# Mutating a helical minibinder against a Nocardia hydrolase

The target was a HAD family hydrolase from Nocardia, possibly a single domain of a larger protein.

Target sequence: MKLLVWEVDNALWDGVVCDSTAGALRPEAARSLRILAERGVMHAVASRGEWGWTVDQLRRHGLAERFAVVEAGWGRKSAAIGRIAQTLGVNLEQVGYLDAEPLERSEVAHALPQVRCYAARHVDVLAALQEFRAPVGDVPPPTSPMGFSHIHAR

Starting binder, a 68-residue miniprotein: SEEERKEAATELLKKGVMKYIKEFIKQGKYDTAKRLANYAMEHYRKYMPNGEEKAEEFKKEAEEFASQ

The site on the target ran from a helix carrying Trp51, Trp53, Val55, Asp56 and Arg59, through a loop and strand spanning Ala64 to Val70, to Met42, Thr87 and Leu88. The binder met it with its first two helices.

All structures and binding outcomes here were computed, and none was measured. Each step mutated the best design so far, called the reference, and was compared with it. Mutations always refer to the binder.

## Step 1: L13P/R35T

Binder Leu13 rested on the target's Trp51, Val55 and Val70, while Arg35 hydrogen-bonded to the backbone of target Gln86. Replacing both was predicted to impair binding severely, and no reliable pose emerged. Proline probably disrupted the first helix, and threonine has little of arginine's reach.

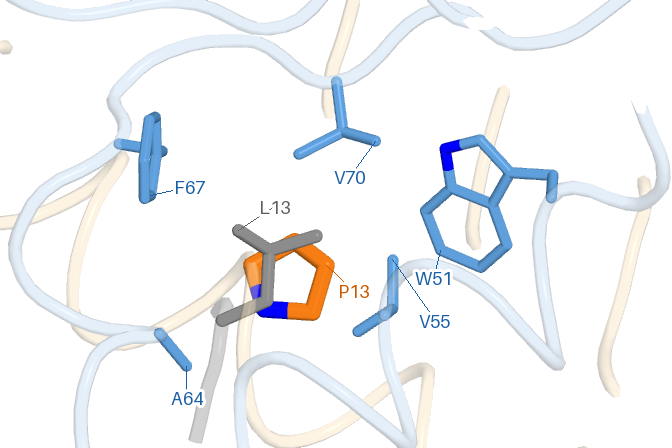
L13P near target Trp51, Val55 and Val70, with the old side chain gray, the new one orange and target residues blue. In every panel, a dashed line is a polar contact in that particular model; a bond that most other predictions lack is treated as absent in the text.

## Step 2: A9L/T10S

Binder Ala9 sat against target Val55, Asp56 and Arg59, and Thr10 grazed Trp51 and Val55. The modelled interface deteriorated sharply. Leu9 touched target Gly52 instead of Arg59, and the binder's Glu2 and Lys6 both lost Trp53. The larger side chain may have pried the helices apart.

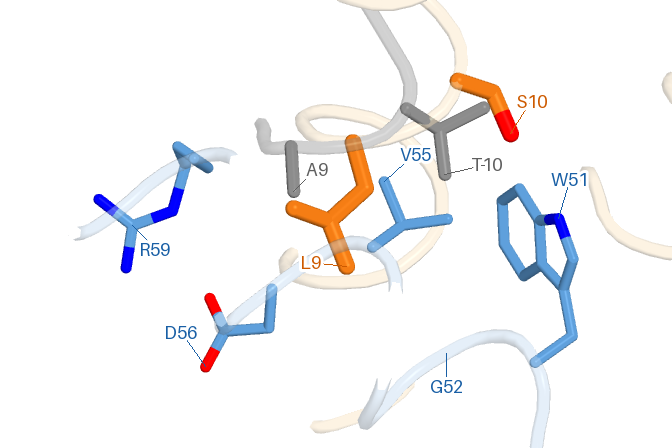
A9L/T10S beside target Trp51, Gly52, Val55, Asp56 and Arg59.

## Step 3: A9I/Y39K

Alongside another change to Ala9, this step replaced Tyr39, which lay on target Val69, Glu71 and Thr87 and hydrogen-bonded to Glu71. Predicted binding fell steeply, leaving no dependable pose. Isoleucine may have crowded position 9, and lysine, despite complementing Glu71 in charge, lacks a flat ring for packing.

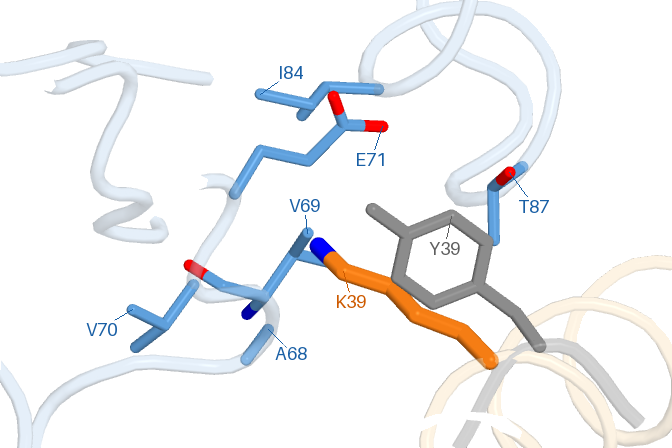
Y39K, overlaid on the reference pose, near target Val69, Glu71 and Thr87.

## Step 4: L13E/Y39N/Y47R

Binder Leu13 and Tyr47 both touched target Trp51, and Tyr39 covered Val69. The trio was predicted to impair binding greatly, and the binder could not be placed with confidence. Burying glutamate among hydrophobic side chains is a plausible cause, though all three mutations removed nonpolar surface.

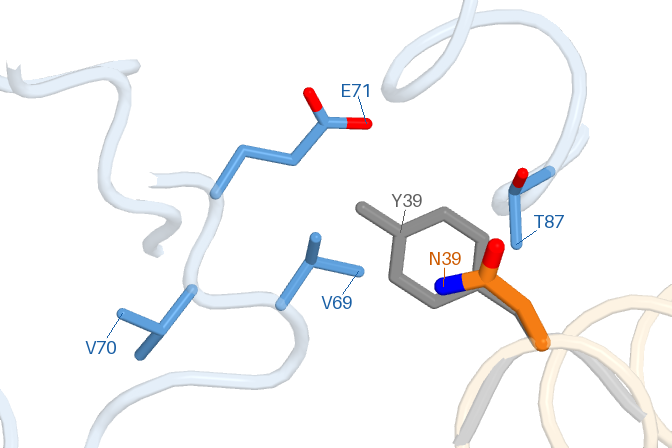
Y39N, overlaid on the reference pose, near target Val69, Glu71 and Thr87.

## Step 5: K19Y/F24T/L36M

Binder Lys19 brushed target Glu65, Phe24 lay on Met42 and Leu88, and Leu36 met Thr87 and Leu88. The modelled interface deteriorated badly, with no convincing pose. Changing two neighbors of target Leu88 together may have undone the hydrophobic packing at that end.

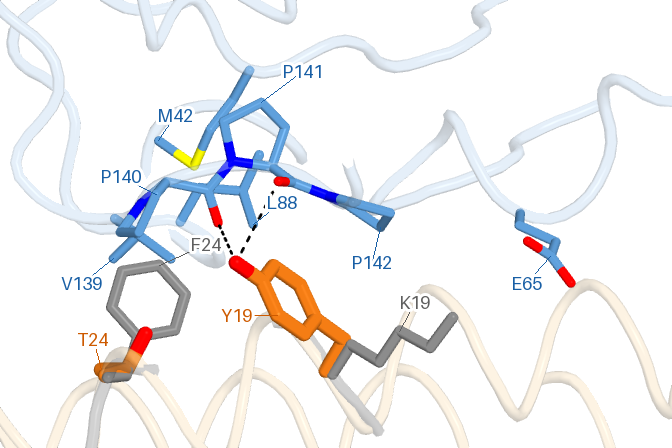
K19Y/F24T with target Met42, Glu65 and Leu88.

## Step 6: E23Y/F24I

Binder Glu23 had no stable target contact, whereas Phe24 bridged target Met42 and Leu88. Again the prediction was far poorer and the pose uncertain. Isoleucine kept position 24 hydrophobic, so ring size or shape may matter there, although Tyr23 could also have been responsible.

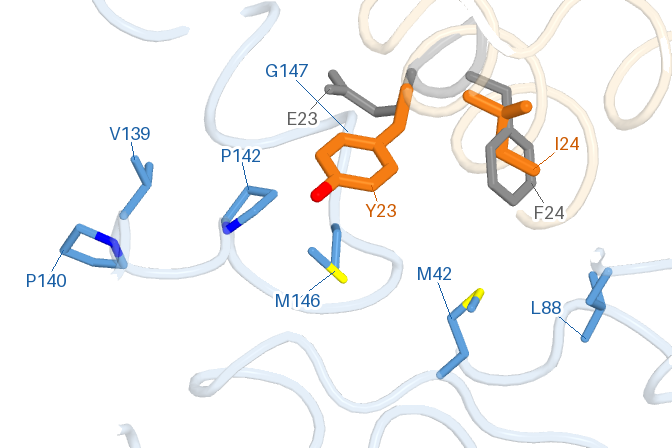
E23Y/F24I near target Met42, Leu88 and Pro140.

## Step 7: K19M/Y39N

Binder Lys19 only skimmed target Glu65, while Tyr39 both packed and hydrogen-bonded around Val69 and Glu71. This pair was predicted to impair binding heavily and gave no trustworthy pose. Every replacement of Tyr39 had now accompanied such a loss, suggesting that its ring mattered, though it was never mutated alone.

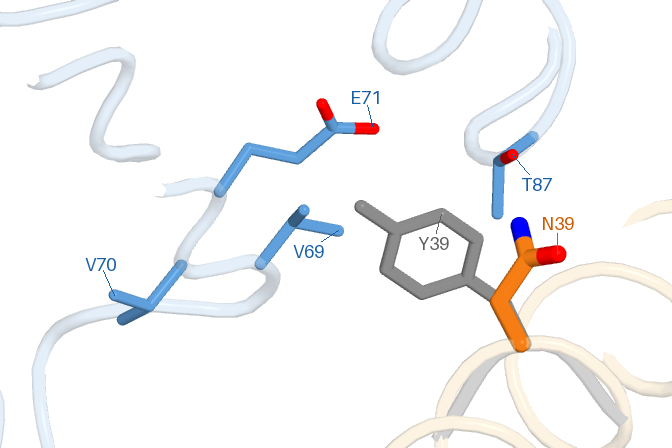
Y39N, overlaid on the reference pose, beside target Val69, Val70, Glu71 and Thr87.

## Step 8: A9K/R35L

Binder Ala9 faced the target helix at Val55, and Arg35 reached the backbone of target Gln86. The modelled interface deteriorated drastically, without a settled pose. Lysine would bring bulk and positive charge close to target Arg59, and a leucine side chain cannot donate a hydrogen bond.

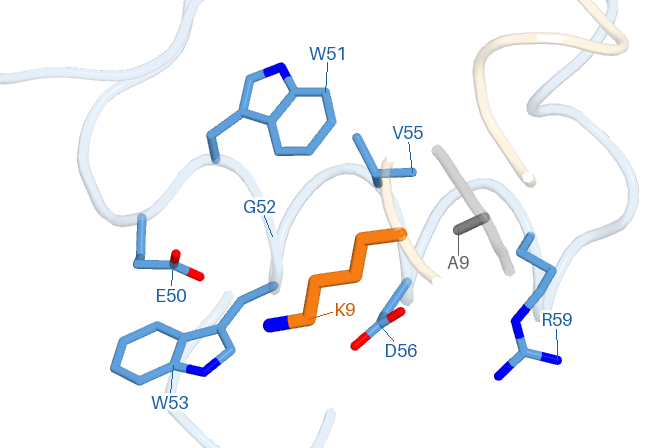
A9K among target Val55, Asp56 and Arg59.

## Step 9: L13H/Y47N/S67A

Binder Leu13 contacted target Trp51, Val55 and Val70, Tyr47 leaned on Trp51, and Ser67 made no lasting target contact. The combination was predicted to improve binding and became the reference.

His13 and Asn47 kept their predecessors' partners, while binder Val17 lost target Ala68. These contacts do not explain the gain. Histidine may suit a spot where hydrophobic side chains border polar backbone, and alanine may have steadied the third helix.

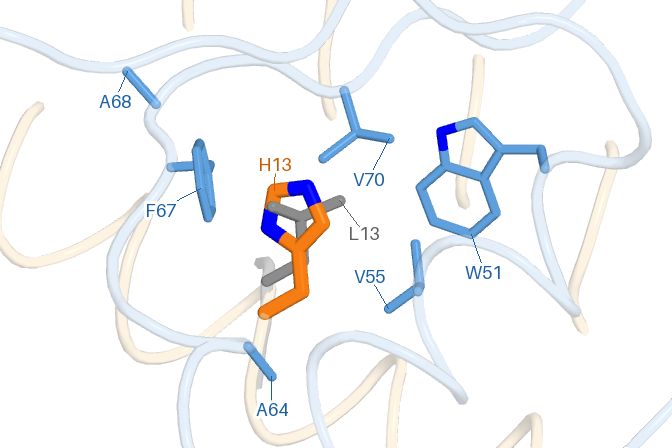
L13H with target Trp51, Val55, Phe67 and Val70.

## Step 10: Y20M/A66S

Binder Tyr20 packed against target Met42 and Ala68 and hydrogen-bonded to the backbone of Arg66; binder Ala66 had no steady partner. The modelled interface deteriorated greatly. Met20 retained only Ala68, and new backbone hydrogen bonds from binder His13 and Tyr39 came with the loss of Tyr39's bond to target Glu71. Losing the ring at position 20 was a likely cost.

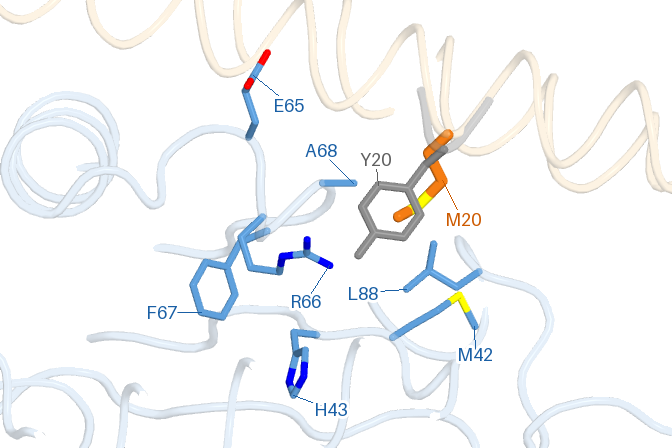
Y20M near target Met42, Arg66 and Ala68.

## Step 11: L36M/A62N

Binder Leu36 sat on target Thr87 and Leu88, while Ala62 had no consistent target contact. These mutations were predicted to impair binding. The pose shifted, Met36 exchanged Thr87 for Ala68, and binder Phe24 lost Leu88. Branched leucine may fill this spot better than flexible methionine, though Asn62 could have weakened the third helix.

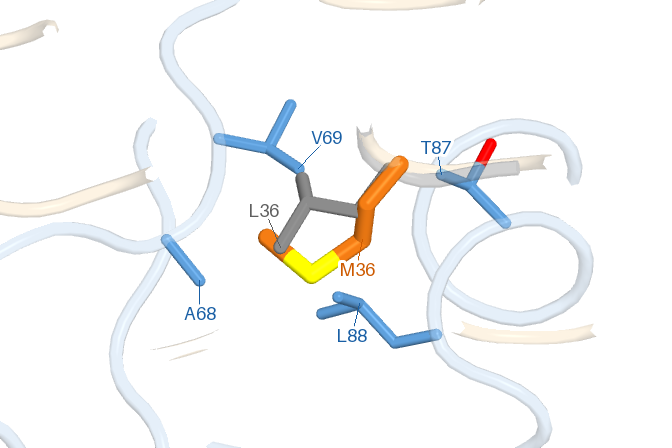
L36M among target Ala68, Val69, Thr87 and Leu88.

## Step 12: R5I/K15A/A66G

Binder Arg5 lay near the like charges of target Arg59 and Arg60, Lys15 grazed Glu65, and Ala66 had no regular partner. Predicted binding dropped sharply. Ile5 removed the repulsion and touched target Asp56, and His13 gained a backbone hydrogen bond to Ala64, so the contacts offer little explanation. Glycine at 66, like serine earlier, may have destabilized the third helix.

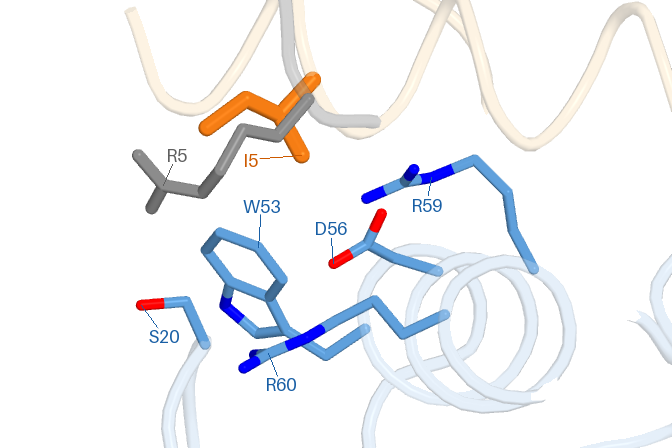
R5I near target Trp53, Asp56, Arg59 and Arg60.

## Step 13: A33E/K34E

Neither Ala33 nor Lys34, both in the binder's second helix, touched the target consistently. The modelled interface nevertheless deteriorated severely, and no reliable pose was found. With no direct contact to lose, the cause may have been added negative charge or a disturbed binder fold.

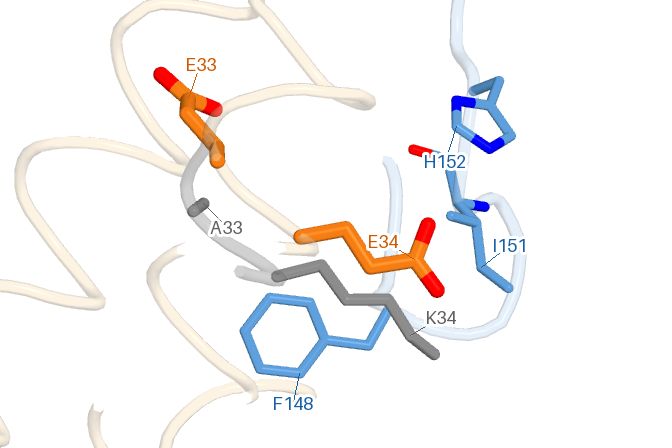
A33E/K34E, overlaid on the reference pose, with target Phe148, Ile151 and His152.

## Step 14: A37L/H43N

Binder Ala37 had no steady target contact, and His43 rested on target Trp51. Predicted binding was essentially unchanged, so the reference stayed. Asn43 still touched Trp51, Leu37 found no partner, and binder Arg35 added packing on target Thr87. Position 43 apparently did not need a ring.

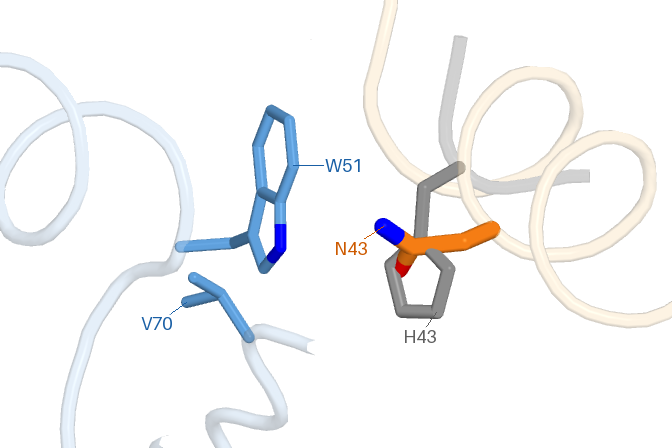
H43N beside target Trp51 and Val70.

## Step 15: A9G/H43A

This step trimmed binder Ala9, which contacted target Val55, Asp56 and Arg59, and His43, which contacted Trp51. The modelled interface improved, and the variant became the reference.

Gly9 only skimmed the target and Ala43 had no stable contact, but their neighbors gained. Binder Ala8 met target Arg59, His13 hydrogen-bonded to the backbone of Phe67, and Arg35 packed on Thr87. Less bulk probably let the helices settle closer, consistent with the losses that accompanied leucine, isoleucine and lysine at position 9.

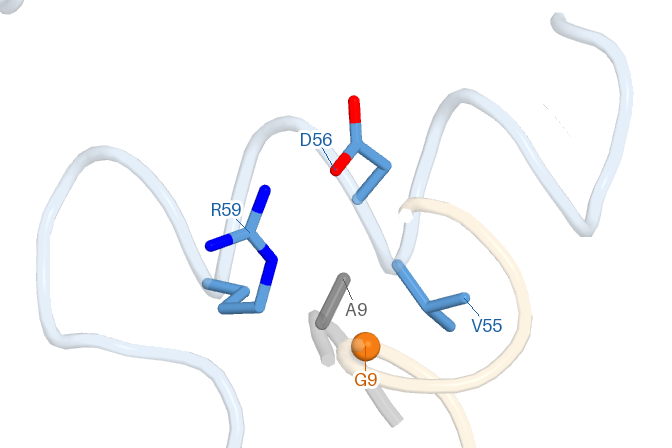
A9G facing target Val55, Asp56 and Arg59.

## Step 16: E2R/Y20W/L36F

Binder Glu2 lay on target Trp53, Tyr20 engaged Met42, Ala68 and the Arg66 backbone, and Leu36 covered Thr87 and Leu88. The set was predicted to impair binding substantially.

Arg2 kept Trp53, Trp20 reached target Pro140 and Pro141 but lost the hydrogen bond, and Phe36 added Ala68 and Val69. Elsewhere, binder Ala8, His13 and Phe24 each lost a partner. The two larger rings together may have displaced the binder.

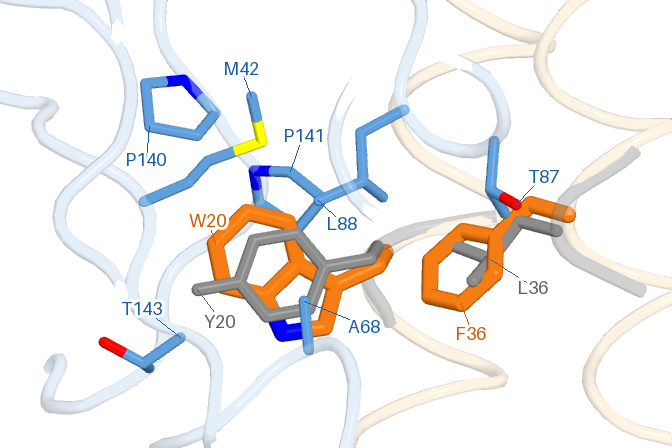
Y20W/L36F with target Met42, Ala68, Thr87, Leu88 and Pro140.

## Step 17: L12Q/H13F/R35H

Binder Leu12 touched target Arg59, Ala64 and Glu65. His13 combined hydrophobic packing with its bond to target Phe67, and Arg35 bonded to the backbone of Gln86 and Thr87. The modelled interface deteriorated.

Gln12 lost Glu65, Phe13 packed without a hydrogen bond, and His35 only brushed Thr87. The vanished backbone bonds were a plausible cause.

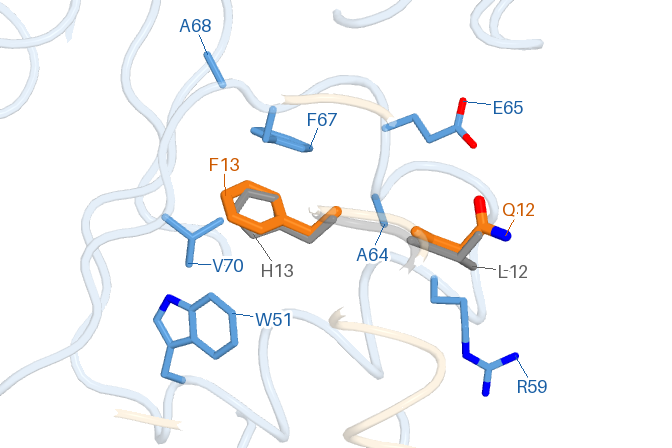
L12Q/H13F near target Trp51, Arg59, Glu65, Phe67 and Val70.

## Step 18: K14M/A40G

Neither binder Lys14 nor Ala40 had a persistent target contact. The pair was predicted to improve binding and was carried forward as the reference.

Met14 packed on target Trp51, and binder Arg5 formed a salt bridge with Asp56, although Leu12, Phe24 and Tyr39 each gave up a contact. Methionine's flexible, nonpolar chain suits an indole ring and may explain the gain. Gly40 found no target partner but could have made room within the binder.

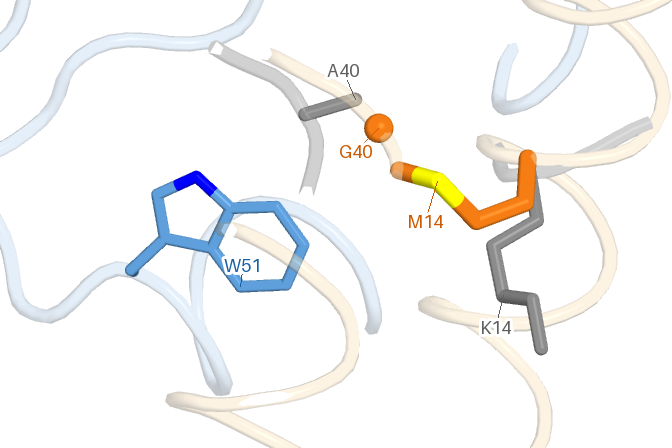
K14M/A40G with target Trp51.

## Step 19: E2I/K6H/Y20W

Binder Glu2 and Lys6 packed on target Trp53, Lys6 also formed a salt bridge with Glu50, and Tyr20 bonded to the Arg66 backbone. Predicted binding held about level, and the reference was kept.

Ile2 and His6 still touched Trp53, and Trp20 still covered target Met42 and Ala68. Both polar links disappeared, perhaps offset by a new hydrogen bond from binder Thr10 to target Trp51. Tryptophan at 20 was thus tolerable here, which casts more suspicion on its companions in step 16.

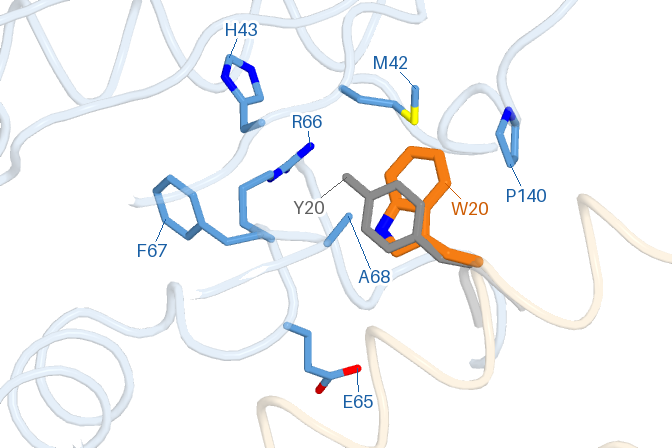
Y20W beside target Met42, Arg66 and Ala68.

## The best design

The best design came from step 18 and carried A9G/L13H/K14M/A40G/H43A/Y47N/S67A. It was predicted to bind far better than the starting binder, with a confidently modelled interface.

Final sequence: SEEERKEAGTELHMKGVMKYIKEFIKQGKYDTAKRLANYGMEAYRKNMPNGEEKAEEFKKEAEEFAAQ

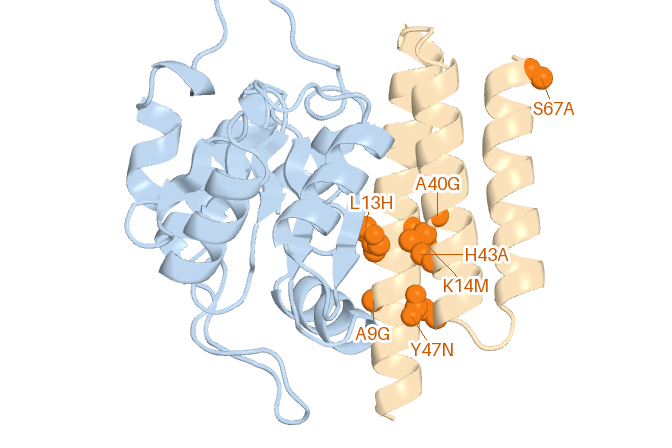
The final complex, with the target pale blue, the binder pale orange and side chains that differ from the start as orange spheres.

## What this target wants

The predictions favored a close fit around target Trp51, which ended up touching binder Thr10, His13, Met14, Ala43 and Asn47. They favored a tiny residue at position 9, a flexible hydrophobic one at 14, and histidine at 13, where it could both pack and bond to the target's backbone. Smaller side chains sufficed at 43 and 47.

Across the rest of the site, the models favored aromatic rings at binder positions 20, 24 and 39, leucine at 36 against target Leu88, and arginine at 35 to reach the backbone of Gln86 and Thr87. Binder Arg5, Lys6 and Lys19 supplied salt bridges to target Asp56, Glu50 and Glu65, though the one from Lys6 appeared replaceable.

The predictions argued against bulk at position 9, proline or glutamate at 13, removal of those aromatic rings, paired glutamates at 33 and 34, and weak helix formers at 66. Since every step combined mutations, each of these preferences remains an inference.